Student: The target is a peptidase inhibitor I78 family protein, or possibly one domain of it: MTNKEILLALQHLIGTRYVPTVKAYITELTGRTRVVGPLDASDRMLDPNRIRIAADDADLITAFSFA

The starting binder is an antibody Fv: VH: QVQLVQSGAEVKKPGSSVKVSCKASGGIFRKYTISWVRQAPGQGLEWMGGIIIFIDTANYAQKFQGRVTITADESTSTAYMELSSLRSEDTAVYYCARALPRYLSNHFDYWGRGTLVTVSS VL: DIQMTQSPSTLSASVGDRVTITCRASEGISNYVAWYQQKPGKAPKLLIYKASTLQSGVPSRFSGSRSGTEFTLTISSLQPDDFATYYCQQTLTIYATFGGGTKVEIK

Where do they meet?

Tutor: Mainly on the target's helices, from Glu5 to His12 and Thr21 to Thr30, and on nearby loops. H: and L: mark the antibody's heavy and light chains, each numbered sequentially; unprefixed residues are the target's. All structures and binding changes here are computed, not measured. Each candidate is compared with the baseline, the best design so far.

Student: What does H:isoleucine 52 to arginine do in CDR-H2?

Tutor: It is predicted to impair binding. H:Ile52 rests against Tyr25. Arginine keeps that contact and reaches His12, while H:Leu104 picks up Gly31, but a charged group may suit this aromatic surface less well.

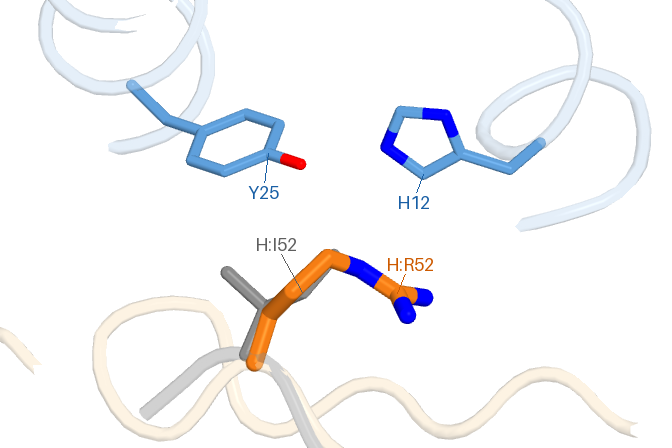
H:isoleucine 52 to arginine beside His12 and Tyr25, with the old side chain gray, the new one orange and target residues blue. Only one of the repeated predictions is pictured each time, with dashes for its possible hydrogen bonds; the text goes by what most predictions agree on, which may be fewer bonds.

Student: And H:isoleucine 55 to threonine, in the same loop?

Tutor: That is predicted to impair binding severely. H:Ile55 nestles against Thr21, Val22 and Tyr25. With threonine, no reliable arrangement of the complex emerges, so I can only infer that it is too small and polar for this patch.

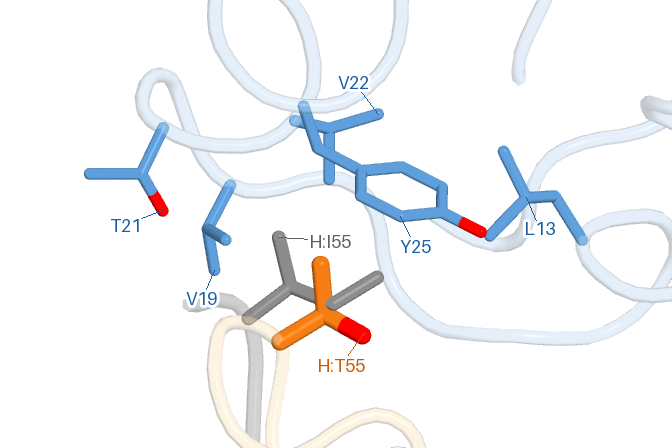
H:isoleucine 55 to threonine, with Val19, Thr21, Val22 and Tyr25.

Student: What about H:leucine 104 to arginine in CDR-H3?

Tutor: This mutation is predicted to improve binding greatly and enters the baseline. Leucine lies against Leu29 and Thr30, arginine against Leu29 and Gly31, and H:Pro101 loses Glu28. Those contacts hardly explain the gain, though a positive charge may suit the end of this helix, where backbone carbonyls are typically exposed.

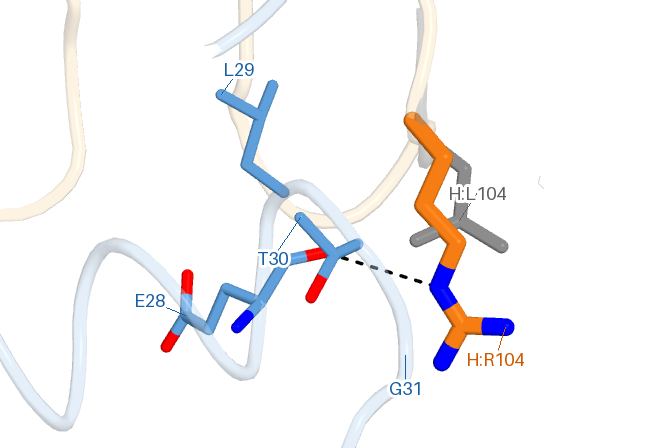
H:leucine 104 to arginine, with Glu28, Leu29, Thr30 and Gly31.

Student: How does H:arginine 102 to isoleucine fare in that loop?

Tutor: A large impairment of binding is predicted. Arginine only grazes Glu28, and isoleucine only grazes Leu29, but the antibody shifts. H:Arg104 gains Ala9 and L:Leu92 gains Gln11, while H:Thr57 leaves Thr16. The hydrogen bonds from H:Phe54's backbone to Thr21 and from H:Asn59 to His12's backbone break. The cost probably lies in that rearrangement.

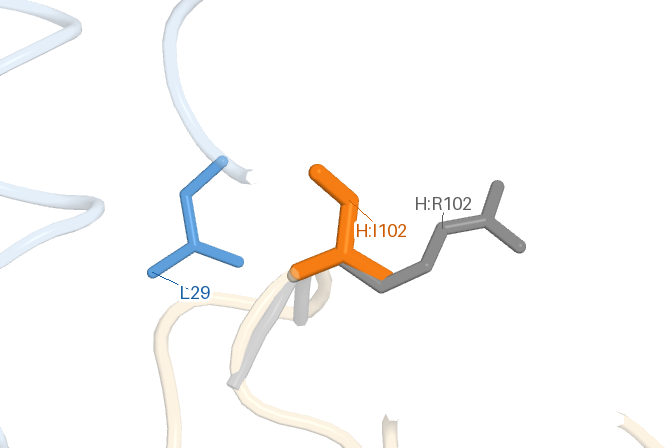
H:arginine 102 to isoleucine near Leu29, with the old binder laid onto the new pose.

Student: What happens with H:isoleucine 55 to tyrosine?

Tutor: It is predicted to impair binding sharply. Isoleucine now touches Val19 as well as Thr21, Val22 and Tyr25. Tyrosine gives up Thr21 and Tyr25, reaches Leu13, and hydrogen-bonds to Thr16 and the Arg17 backbone. H:Phe54 loses its bond to Thr21. The new polar contacts apparently cannot replace the original fit.

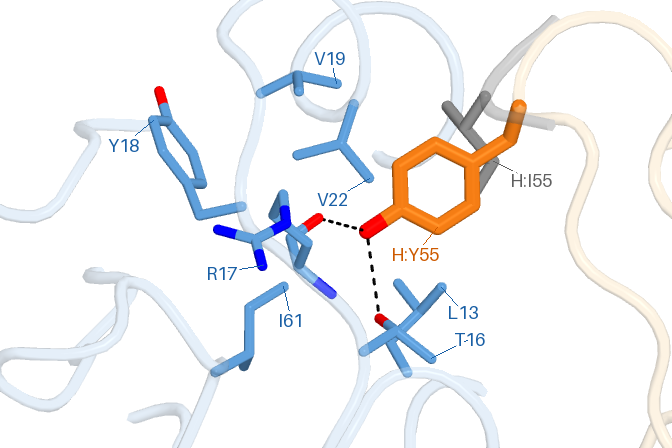
H:isoleucine 55 to tyrosine, with Leu13, Thr16, Arg17, Val19 and Val22.

Student: And H:arginine 104 to phenylalanine?

Tutor: The prediction is greatly impaired binding. The ring keeps Leu29 but trades Gly31 for Met1 and Thr30. Like leucine, it offers only a nonpolar surface, which suggests that arginine's polar tip matters.

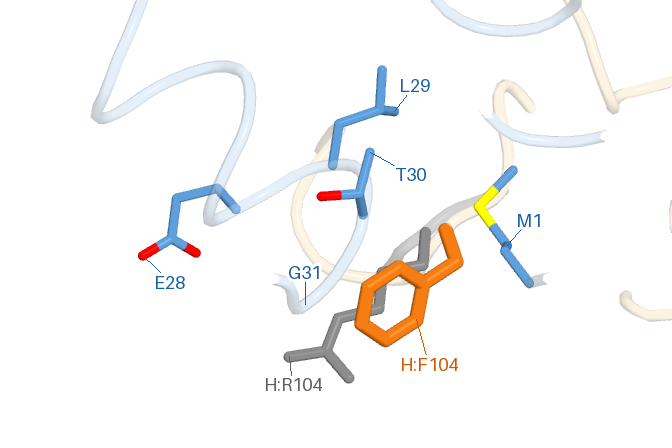
H:arginine 104 to phenylalanine, with Met1, Leu29, Thr30 and Gly31.

Student: What about H:asparagine 59 to valine in CDR-H2?

Tutor: It is predicted to improve binding, so H:Val59 joins the baseline. Asparagine leans on His12 and hydrogen-bonds to its backbone; valine keeps only the packing. A hydrogen bond must repay the cost of stripping away water, and this one may contribute less than a compact nonpolar contact.

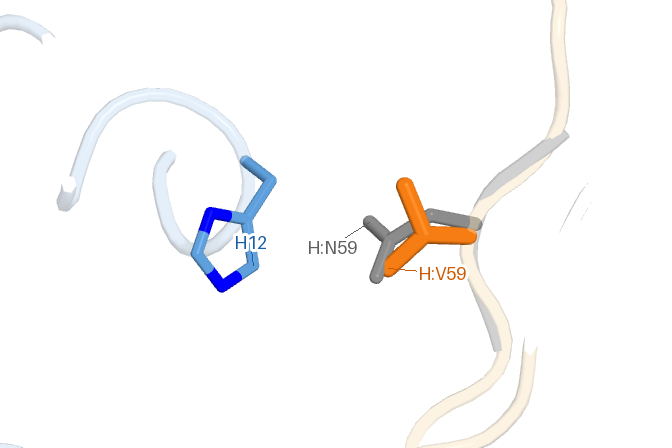
H:asparagine 59 to valine beside His12.

Student: How about H:arginine 102 to tyrosine?

Tutor: That is predicted to impair binding substantially. Tyrosine brushes Leu29 instead of Glu28, and the antibody shifts. H:Lys31 gains a salt bridge to Glu28, H:Val59 meets Thr16 and H:Pro101 meets His12. However, H:Phe54 loses its Thr21 bond, H:Ile55 loses Val19 and H:Thr57 loses Thr16. Disturbing CDR-H2 seems to outweigh the gains.

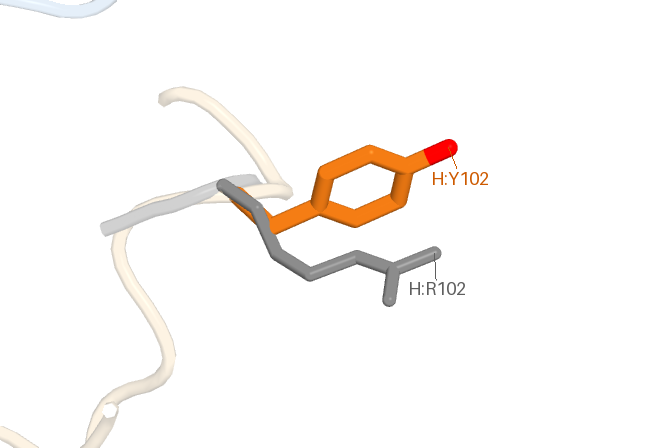
H:arginine 102 to tyrosine, with the old binder laid onto the new pose and no target residue near enough to draw.

Student: And H:arginine 102 to isoleucine, now with H:Val59 present?

Tutor: It is again predicted to impair binding, though less severely. Isoleucine sits more firmly against Glu28 than arginine does, but H:Ile55 loses Val19 and L:Tyr95 loses Gln11. Removing a positive charge near a glutamate might also cost something.

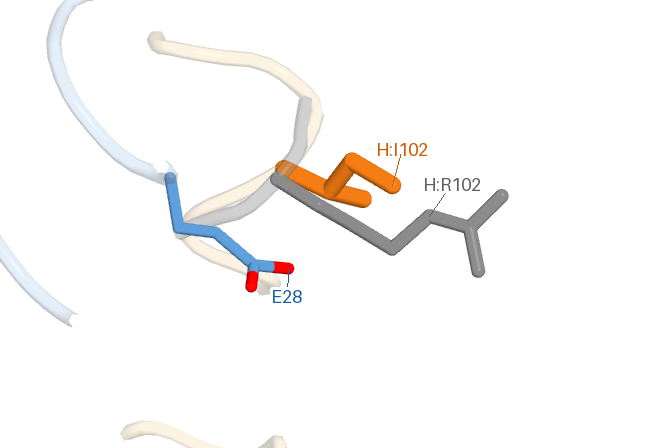
H:arginine 102 to isoleucine beside Glu28.

Student: What does H:isoleucine 55 to arginine do?

Tutor: It is predicted to impair binding markedly. Like tyrosine, arginine reaches Leu13 and hydrogen-bonds to Thr16 and the Arg17 backbone, but it abandons isoleucine's whole patch. H:Phe54's Thr21 bond goes, as do the contacts of H:Thr57 with Thr16 and L:Tyr95 with Gln11. This spot appears to need a medium-sized hydrophobic side chain.

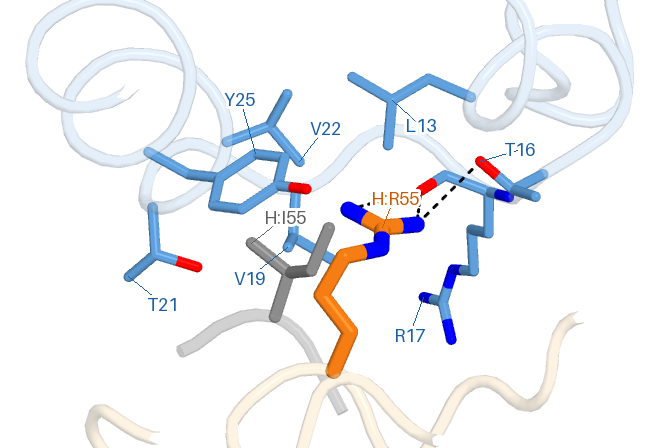
H:isoleucine 55 to arginine, with Leu13, Thr16, Arg17 and Val22.

Student: What about L:threonine 93 to isoleucine in CDR-L3?

Tutor: Predicted binding is essentially unchanged, and the baseline keeps threonine. Both branched side chains rest on Leu8, so the extra hydrophobicity seems to add little.

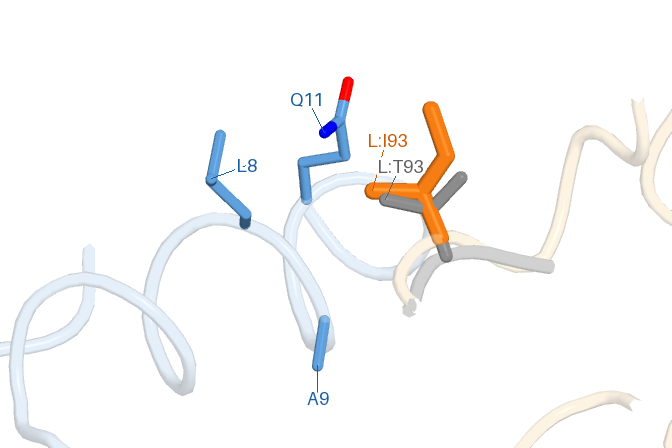
L:threonine 93 to isoleucine, with Leu8, Ala9 and Gln11.

Student: And H:proline 101 to tyrosine together with H:arginine 104 to valine, both in CDR-H3?

Tutor: The pair is predicted to impair binding heavily. H:Tyr101 keeps Tyr25 but swaps Leu29 for Glu28. H:Val104 loses Gly31, touches Met1, Ala9 and Leu29, and forms a backbone hydrogen bond with Leu29. H:Tyr103 adds backbone bonds to Glu28 and Leu29, and H:Arg102 forms a salt bridge with Glu28. Meanwhile, H:Phe54's Thr21 bond disappears, H:Ile55 loses Val19 and L:Tyr95 loses Gln11. Losing proline's rigidity or arginine's charge could be responsible; the effects cannot be separated.

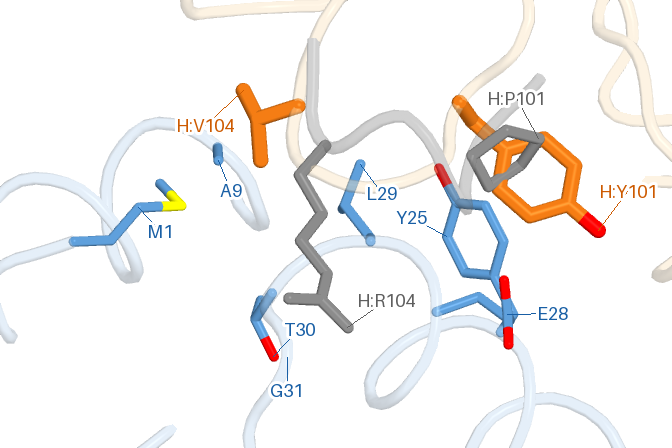
H:proline 101 to tyrosine and H:arginine 104 to valine, with Met1, Ala9, Tyr25, Glu28 and Leu29.

Student: And H:arginine 102 to isoleucine together with H:asparagine 106 to phenylalanine, in the same loop?

Tutor: Together they are predicted to improve binding, and both enter the baseline. H:Ile102 skims Glu28, as arginine does. Where asparagine scarcely reaches Leu29, H:Phe106 settles against Ala9, His12 and Leu29, spanning both helical stretches. H:Arg104 also gains a hydrogen bond to Glu28's backbone. Since H:Ile102 alone is unfavorable on the same baseline, the ring probably drives the gain, though no candidate has it alone.

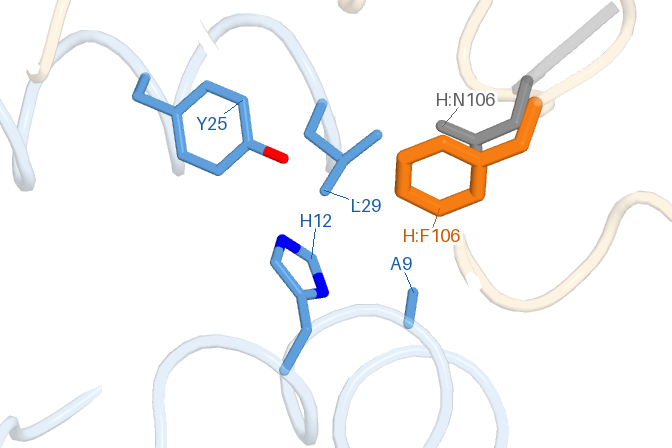
H:asparagine 106 to phenylalanine, with Ala9, His12, Tyr25 and Leu29.

Student: What comes of H:arginine 104 to isoleucine?

Tutor: Impaired binding is predicted. Isoleucine touches Met1, Leu29 and Thr30 but loses Gly31 and the bond to Glu28's backbone. This again suggests that the helix end prefers a long, positively charged hydrogen-bond donor.

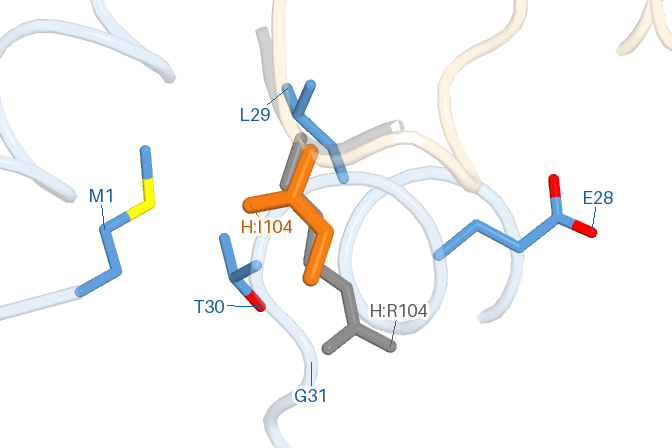
H:arginine 104 to isoleucine, with Met1, Glu28, Leu29, Thr30 and Gly31.

Student: And L:tyrosine 95 to alanine in CDR-L3?

Tutor: Predicted binding stays about level, and tyrosine remains. Its ring lies against His12, whereas alanine makes no lasting contact. Perhaps H:Val59, H:Phe106 and L:Ile94 already cover His12 well enough.

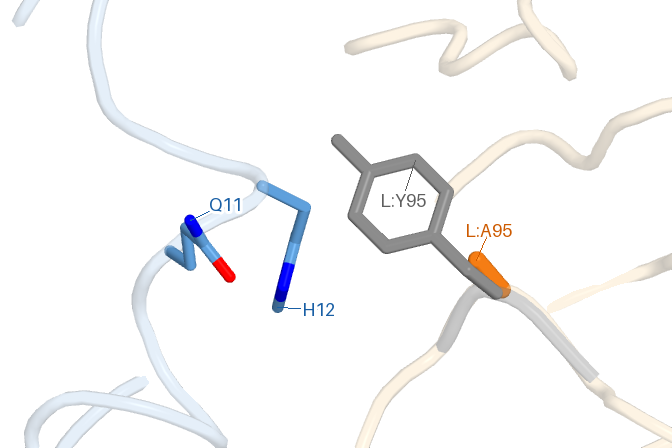
L:tyrosine 95 to alanine, with Gln11 and His12.

Student: Which design is best overall?

Tutor: The one carrying H:Val59, H:Ile102, H:Arg104 and H:Phe106, which has a confidently modelled interface and is predicted to bind far better than the start: VH: QVQLVQSGAEVKKPGSSVKVSCKASGGIFRKYTISWVRQAPGQGLEWMGGIIIFIDTAVYAQKFQGRVTITADESTSTAYMELSSLRSEDTAVYYCARALPIYRSFHFDYWGRGTLVTVSS VL: DIQMTQSPSTLSASVGDRVTITCRASEGISNYVAWYQQKPGKAPKLLIYKASTLQSGVPSRFSGSRSGTEFTLTISSLQPDDFATYYCQQTLTIYATFGGGTKVEIK

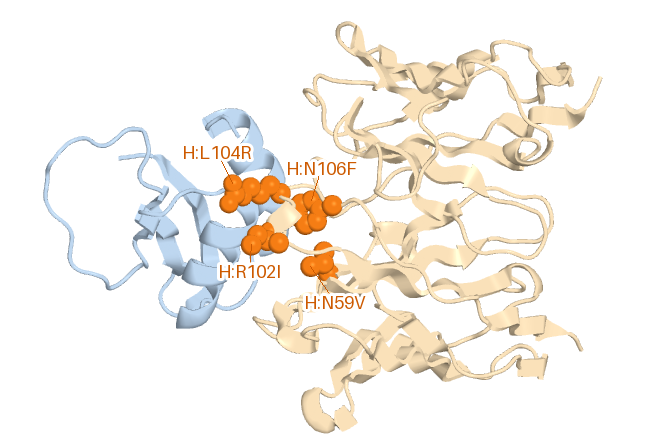
The final complex, with the target pale blue, the binder pale orange and side chains that differ from the start as orange spheres.

Student: So what does this target want from a binder?

Tutor: The predictions favor medium-sized hydrophobic side chains on the Thr21, Val22 and Tyr25 patch, supplied by H:Ile55 and H:Ile52. They favor compact H:Val59 against His12, long, positive H:Arg104 at the helix end around Glu28 to Gly31, and probably aromatic H:Phe106 between Ala9, His12 and Leu29.

Around these, H:Phe54 covers Thr21 and Ala24, H:Pro101 meets Tyr25 and Leu29, and H:Lys31 pairs with Glu28. The light chain contacts Met1, Glu5, Leu8 and His12, with some tolerance at L:Thr93 and L:Tyr95.

The predictions argue against arginine in place of H:Ile52, polar or bulky replacements for H:Ile55, nonpolar replacements for H:Arg104, and isoleucine or tyrosine as a lone replacement for H:Arg102. They also disfavor new hydrogen bonds that come at the expense of CDR-H2's fit.